Client: My target is a carrier domain-containing protein from Actinomycetes, possibly just one domain of it: MLLPHAQTLAQARSYVAALADQALTIEASSAYERVLLELDRVHGDDCPALDTDDLTDDRDILLTVASSAVEELENYGVDALSVELILAMIVDAHDLDIG

My starting design is an 82-residue minibinder: PSEEERRAFFDRQLARVAPSLDRPTLREIERKRPRLVSARSPKEFYRIARAVIDAAPVSERYALFDFFDAVARFIFDGIPPQ

Predicted structure:
Amino acid sequence: MLLPHAQTLAQARSYVAALADQALTIEASSAYERVLLELDRVHGDDCPALDTDDLTDDRDILLTVASSAVEELENYGVDALSVELILAMIVDAHDLDIG
Amino acid sequence: PSEEERRAFFDRQLARVAPSLDRPTLREIERKRPRLVSARSPKEFYRIARAVIDAAPVSERYALFDFFDAVARFIFDGIPPQ
């Protein structure tokens, strides 16, 4: 995996994990965690470590950055249908949380 | 549920998923068991679970998550398995 791809994936993974941490219900938290699982499945065992320690607790910023990072994965050859599925999962998790 | 009930439920769910997991993953689950059973919030629980999942082979991560999710729901929502 090229370094820019790994950095974008790490950003996507970290911000989705932060959304899960901020979620108001178990249902929403679980839905965000499943987004992480799908990102991992698509990329395989080369997944970068995630770090949520210094991320904002502003859900709107977390959502925007996570979604933008996932969209950018297509630029690194990630299948467009996989990207659209993951984005839809993020929207669904957001709707379960505060929708 | 009581801590004894949490431990019993954890162990039953672990027995169901264990055939799908490699030994390093099983050892890590056992290492984290006291903190998972005693977790005070879903946030604390899922952060510990995520660390275990992140260290596991990708092929095992969905099964691992289903295990942790079942335990979390029992502890925090009181929802028993079927």

How does it sit?

Consultant: Its third and fourth helices lie across a largely helical, acidic patch. Binder R50 pairs with target D21 and E33, binder Y62 and F65 cover target L37, and several binder side chains gather around target I26. All structures and binding effects here are computed, not measured, and may be mistaken.

Client: Take R50K/D54S. Besides its salt bridges, R50 rests on target A17, L36 and L50, while D54 pairs with target R13. Is binding diminished?

Consultant: Yes, greatly, by prediction, and no reliable pose emerges. Lysine keeps the charge but lacks arginine's broad, hydrogen-bonding tip, and serine may fall short of target R13. Either could matter.

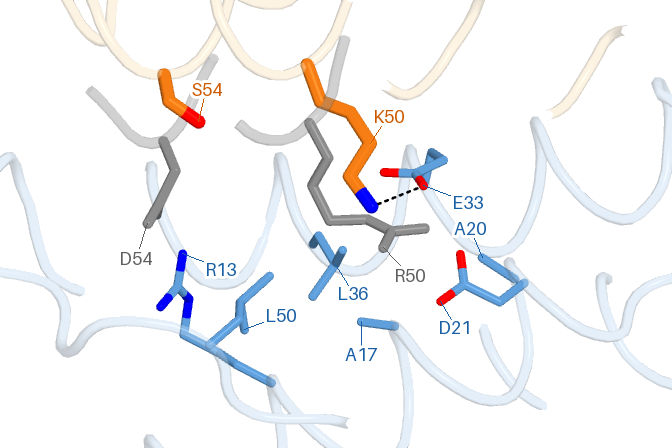
R50K/D54S near target R13, D21 and E33, with old side chains gray, new ones orange and target residues blue. Only one of the repeated predictions is pictured each time, with dashes for its possible hydrogen bonds; a bond that most other predictions lack is treated as absent in the text.

Client: D54Q/R73K alters that partner of target R13 and an arginine touching target I26 and E27. Stronger or weaker than the start?

Consultant: Predicted stronger, so it becomes the running best. Q54 hydrogen-bonds to target R13 and D40 and touches target L50; K73 keeps only I26. A neutral amide plausibly suits a spot between opposite charges, though neither change is isolated.

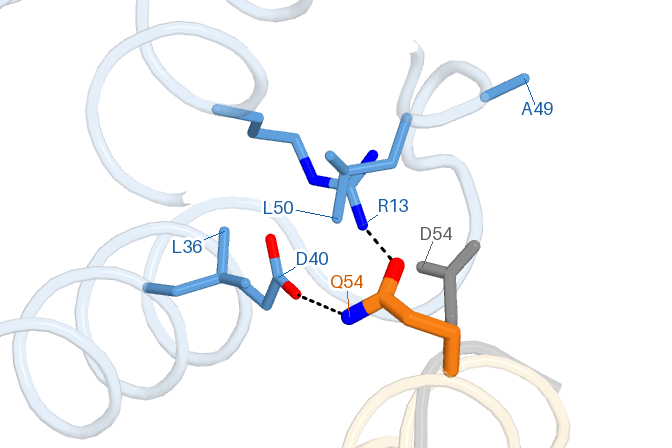
D54Q among target R13, D40 and L50.

Client: Rank K43Y/P57K/V58R/R61L against the running best. K43 touches target D21, P57 grazes target D45, V58 rests on the target's G44–D45 loop, and R61 pairs with target D40.

Consultant: The running best is predicted to bind far more strongly; the variant finds no convincing placement. Crowding the loop or losing the salt bridge could be responsible.

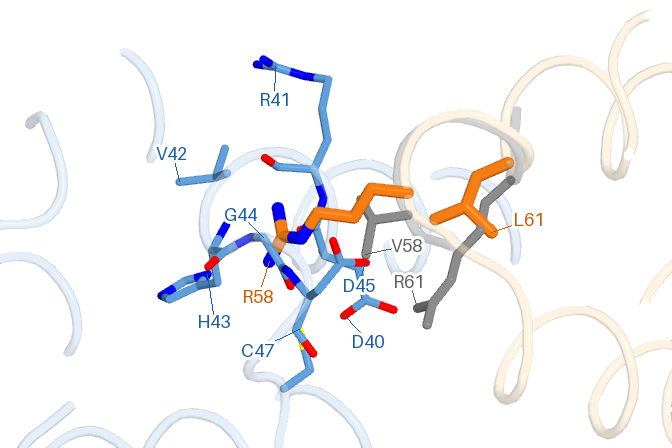
V58R and R61L overlaid on the earlier pose, near target D40, G44 and D45.

Client: R61I/K73N replaces the partner of target D40 and a contact with target I26. Is it expected to enhance or reduce affinity?

Consultant: To reduce it sharply, leaving the pose uncertain. Isoleucine cannot pair with an acid, and asparagine offers I26 little nonpolar surface, so both are suspects.

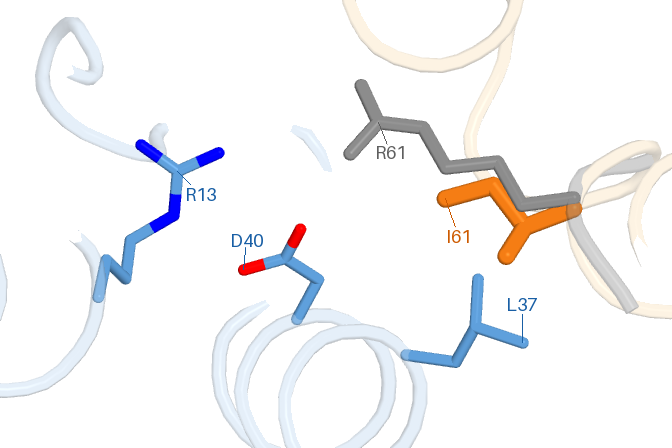
R61I overlaid on the earlier pose, near target R13, L37 and D40.

Client: Y46 touches target I26 and S29, R47 and R50 pair with target D21, and F65 lies on target S30, E33, R34 and L37. How well does Y46I/R47K/R50I/F65Y bind?

Consultant: Probably far less well, with no dependable pose. Losing R50's charge may contribute, but too much changes to single it out.

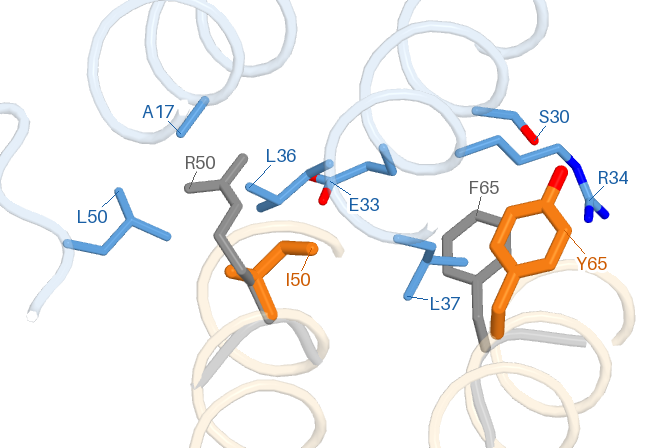
F65Y and R50I overlaid on the earlier pose, near target E33, L36 and L37.

Client: In F9V/K43R, F9 has no steady target contact and K43 touches target D21. Is binding diminished?

Consultant: No, it is predicted to be enhanced, and this is the new running best. R43 still touches D21 and V9 stays off the interface, so the contacts don't explain the gain.

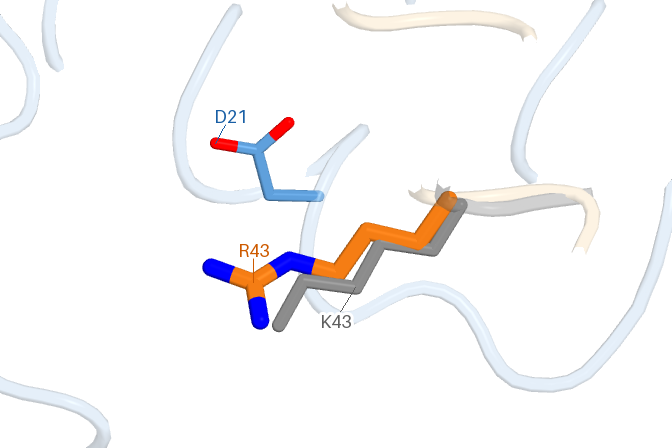
K43R beside target D21.

Client: P19G/I29V changes binder residues with no lasting hold on the target. Stronger or weaker?

Consultant: Neither; it is predicted about on par and isn't kept. Both positions remain outside the interface, although binder R50 gains a hydrogen bond to the backbone of target A17.

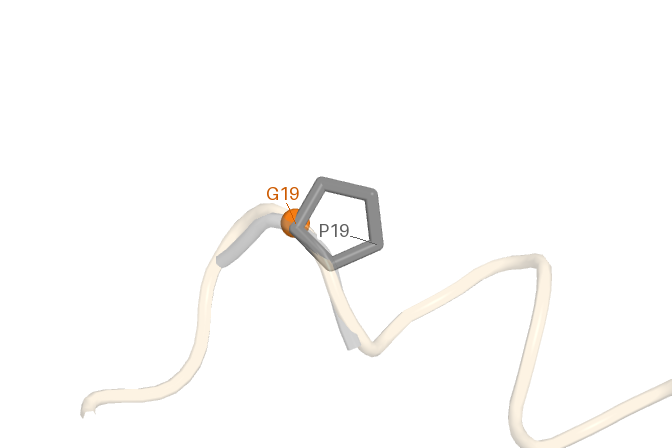
P19G, with no target residue close enough to draw.

Client: Rank V58L/D69E against the running best. V58 meets target G44 and hydrogen-bonds through the backbone with target D45; D69 engages target S30 and R34.

Consultant: The running best appears stronger. L58 trades D45 for target D40, E69 keeps R34 but loses S30, and binder D66 loses its salt bridge to R34. The longer side chains may spoil a close fit.

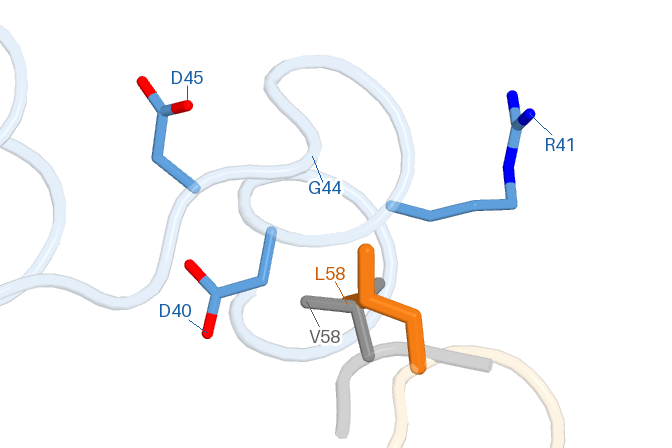
V58L near target D40, G44 and D45.

Client: P42S/R47K/R50K/V58I alters a contact with target I26, the arginines on target D21 and the valine on the target's loop. Enhancing or reducing?

Consultant: Expected to be strongly reducing, with no trustworthy pose. The charges are preserved, which suggests that side-chain shape matters too.

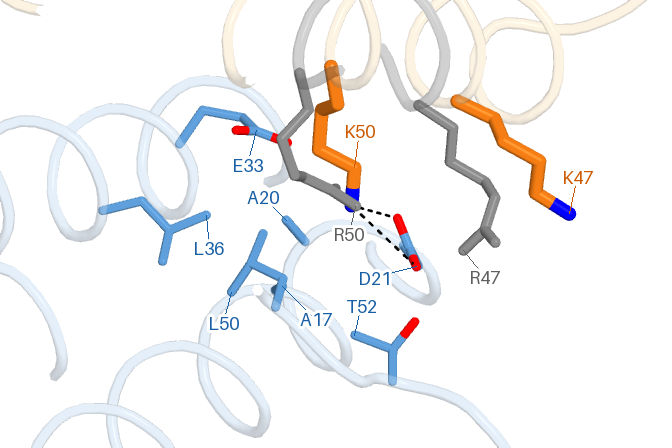
R50K and R47K near target D21, E33 and T52.

Client: R61 pairs with target D40, and F76 leans on target I26. After R61Q/F76K, how well does it bind?

Consultant: Probably much less well. K76 still reaches I26, but Q61 only brushes target L37 and D40, and binder Q54 loses its hydrogen bonds. R61 may hold that polar network together.

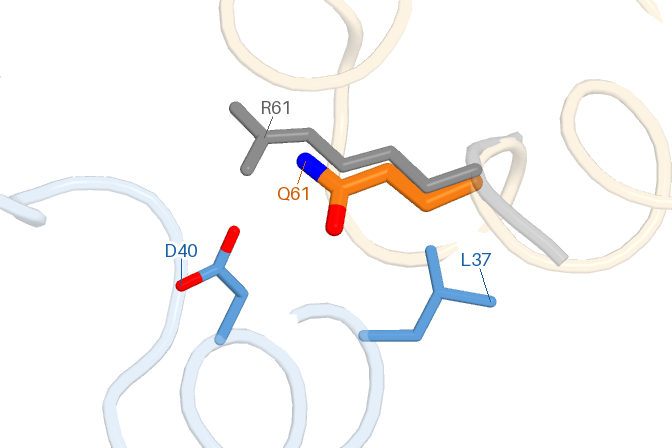
R61Q near target L37 and D40.

Client: F65E/D77R replaces the ring over target S30 through L37 and an acid near target E27. Is binding diminished?

Consultant: Yes, heavily, in the model, and the binder sits differently. E65 lands by target I26 and E27, and R77 by target L24 and R59, each near a like charge. An acid is probably ill suited to the ring's old place against target E33 and L37.

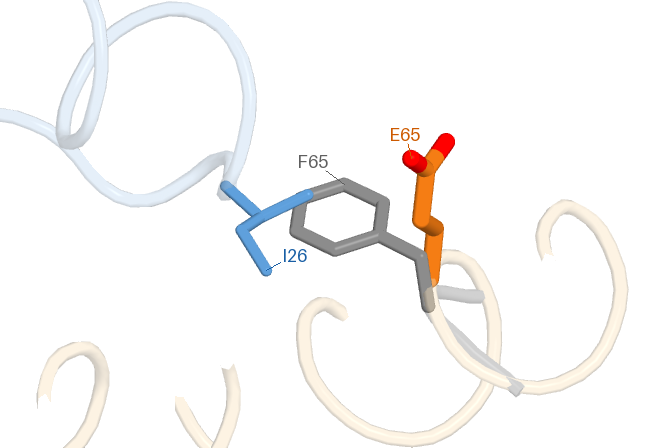
F65E near target I26, with the old binder overlaid on the new pose.

Client: In L21F/T25V/R43K/K73R, binder L21 and T25 lack steady contacts, R43 touches target D21, and K73 touches target I26. Stronger or weaker?

Consultant: Neither, by prediction, so the running best stands. F21 and V25 stay clear, K43 keeps D21, and R73 adds bonds to target E27 and S30, while binder R50 leaves target L50. Either basic residue seems acceptable at 43 and 73.

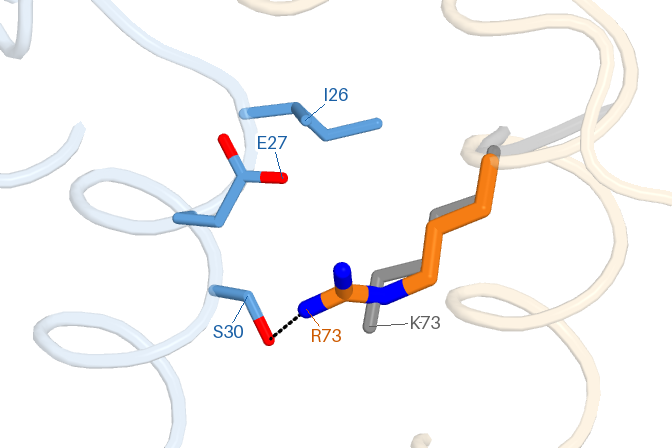
K73R near target I26, E27 and S30.

Client: Rank A18R/F45A/I53V/D77L against the running best. Binder A18 and F45 have no steady contacts, I53 skims target L37, and D77 sits near target E27.

Consultant: The variant appears stronger and is carried forward. L77 packs against target I26, while the other changed positions contact the target much as before. Exchanging repulsion for hydrophobic contact is a plausible reason, though the companions may contribute.

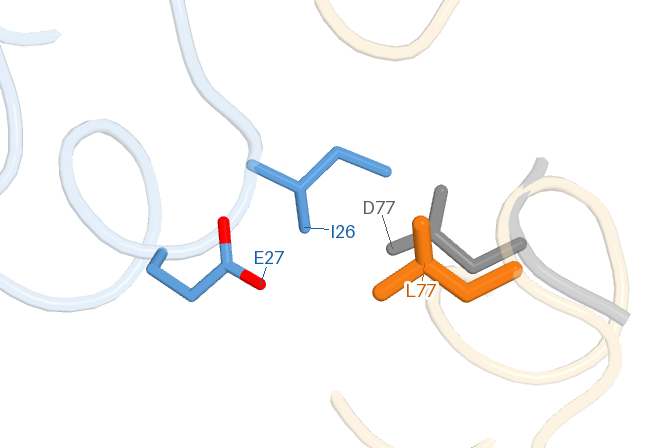
D77L beside target I26 and E27.

Client: P34E/K73F changes a binder proline off the interface and the lysine on target I26. Enhancing or reducing?

Consultant: Expected to be neither, and it isn't kept. Binder E34 stays clear, and F73 spreads over target I26, E27 and S30. Small contact losses at binder R50 and F65 may offset that.

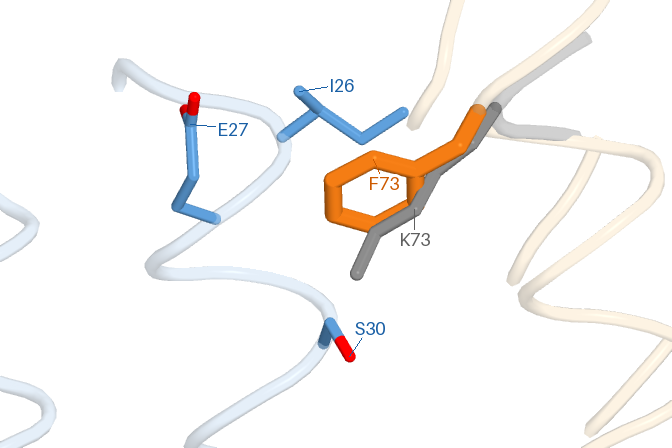
K73F against target I26, E27 and S30.

Client: Y46 covers target I26, S29 and S30, R50 bridges target D21 and E33, Q54 links target R13 and D40, and V58 holds the target's loop. How well does Y46H/R50M/Q54E/V58A bind?

Consultant: Probably far less well. H46 adds hydrogen bonds to both serines, but M50 merely touches E33 and A58 loses the loop. E54 pairs with R13 yet faces the like charge of D40. These costs likely accumulate.

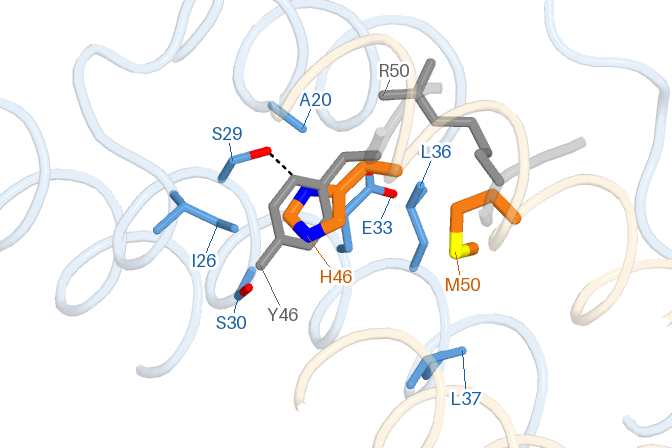
R50M and Y46H near target I26, S29, S30 and E33.

Client: R61M/F76W replaces the partner of target D40 and a ring on target I26. Is binding diminished?

Consultant: Yes, the prediction is weaker. W76 keeps I26 and M61 lies along target L37, D40 and R41, but binder Q54 again loses its hydrogen bonds. Packing seems a poor substitute for the salt bridge.

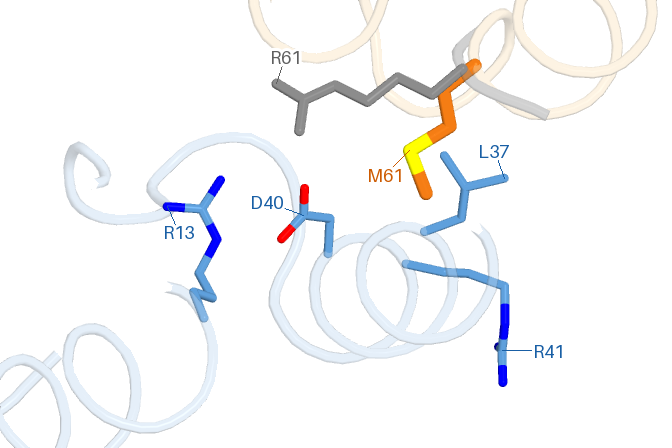
R61M near target L37, D40 and R41.

Client: R47 pairs with target D21, and F65 spans target S30, E33, R34 and L37. Is R47F/F65H stronger or weaker?

Consultant: Predicted weaker. H65 keeps those neighbours and hydrogen-bonds to S30, while F47 touches D21 without a salt bridge. The missing charge may explain it, as may the more polar ring.

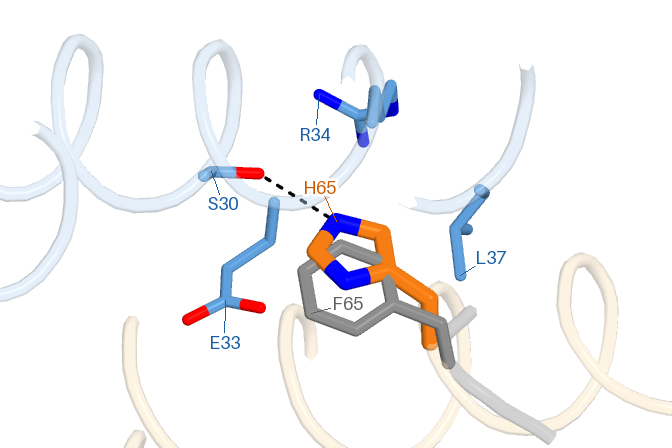
F65H against target S30, E33, R34 and L37.

Client: Rank R47I/F65W, which alters those same contacts, against the running best.

Consultant: The running best is modelled as stronger. W65 also keeps its neighbours and bonds to target S30, but I47 loses steady contact altogether. Both designs give up R47's charge, although both also change the ring.

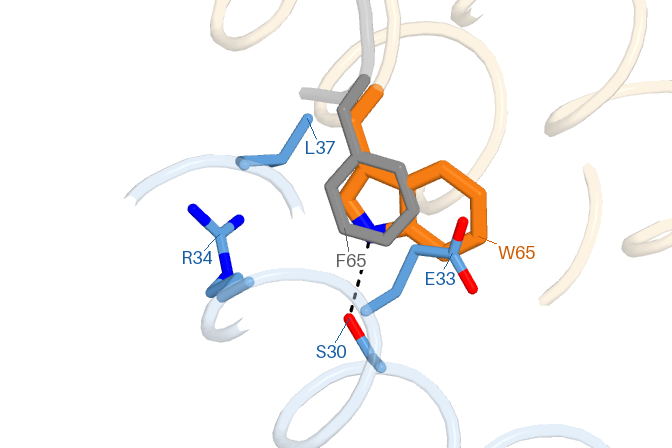
F65W against target S30, E33, R34 and L37.

Client: R47H/R50Y/Y62R/F76W replaces the arginines on target D21, the tyrosine touching target L37, E38 and R41, and a ring on target I26. Enhancing or reducing?

Consultant: Expected to be severely reducing, with no credible pose. Target D21 loses its charged partners, and R62 could repel target R41.

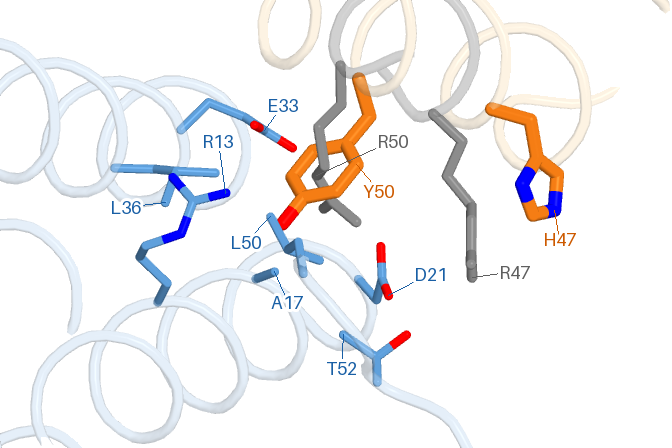
R50Y and R47H overlaid on the earlier pose, near target D21 and E33.

Client: Which design is best overall?

Consultant: The one carrying F9V/A18R/K43R/F45A/I53V/D54Q/K73/L77 in its sequence, meaning the start plus D54Q/R73K, F9V/K43R and A18R/F45A/I53V/D77L. It is predicted to bind far better than the start, with a confidently modelled interface: PSEEERRAVFDRQLARVRPSLDRPTLREIERKRPRLVSARSPREAYRIARAVVQAAPVSERYALFDFFDAVAKFIFLGIPPQ

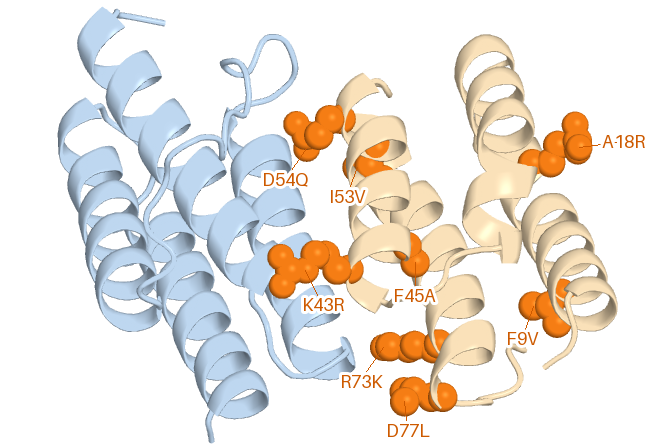
The final complex, with the target pale blue, the binder pale orange and side chains that differ from the start as orange spheres.

Client: What does this target want from a binder?

Consultant: The predictions favor arginines at binder 47, 50 and 61, facing target D21, E33 and D40. Every design replacing one fares worse, though always alongside other changes. They also favor glutamine at 54 between target R13 and D40, compact valine at 58 against the loop, and acids at 66 and 69 facing target R34.

For packing, the favored binder residues are Y62 and F65 over target L37, with P42, Y46, F76 and L77 around target I26. Position 73 tolerates lysine, arginine or phenylalanine.

The predictions argue against trading those salt bridges for nonpolar contact, assuming lysine can stand in for R50, or placing acids at 65 or beside target E27.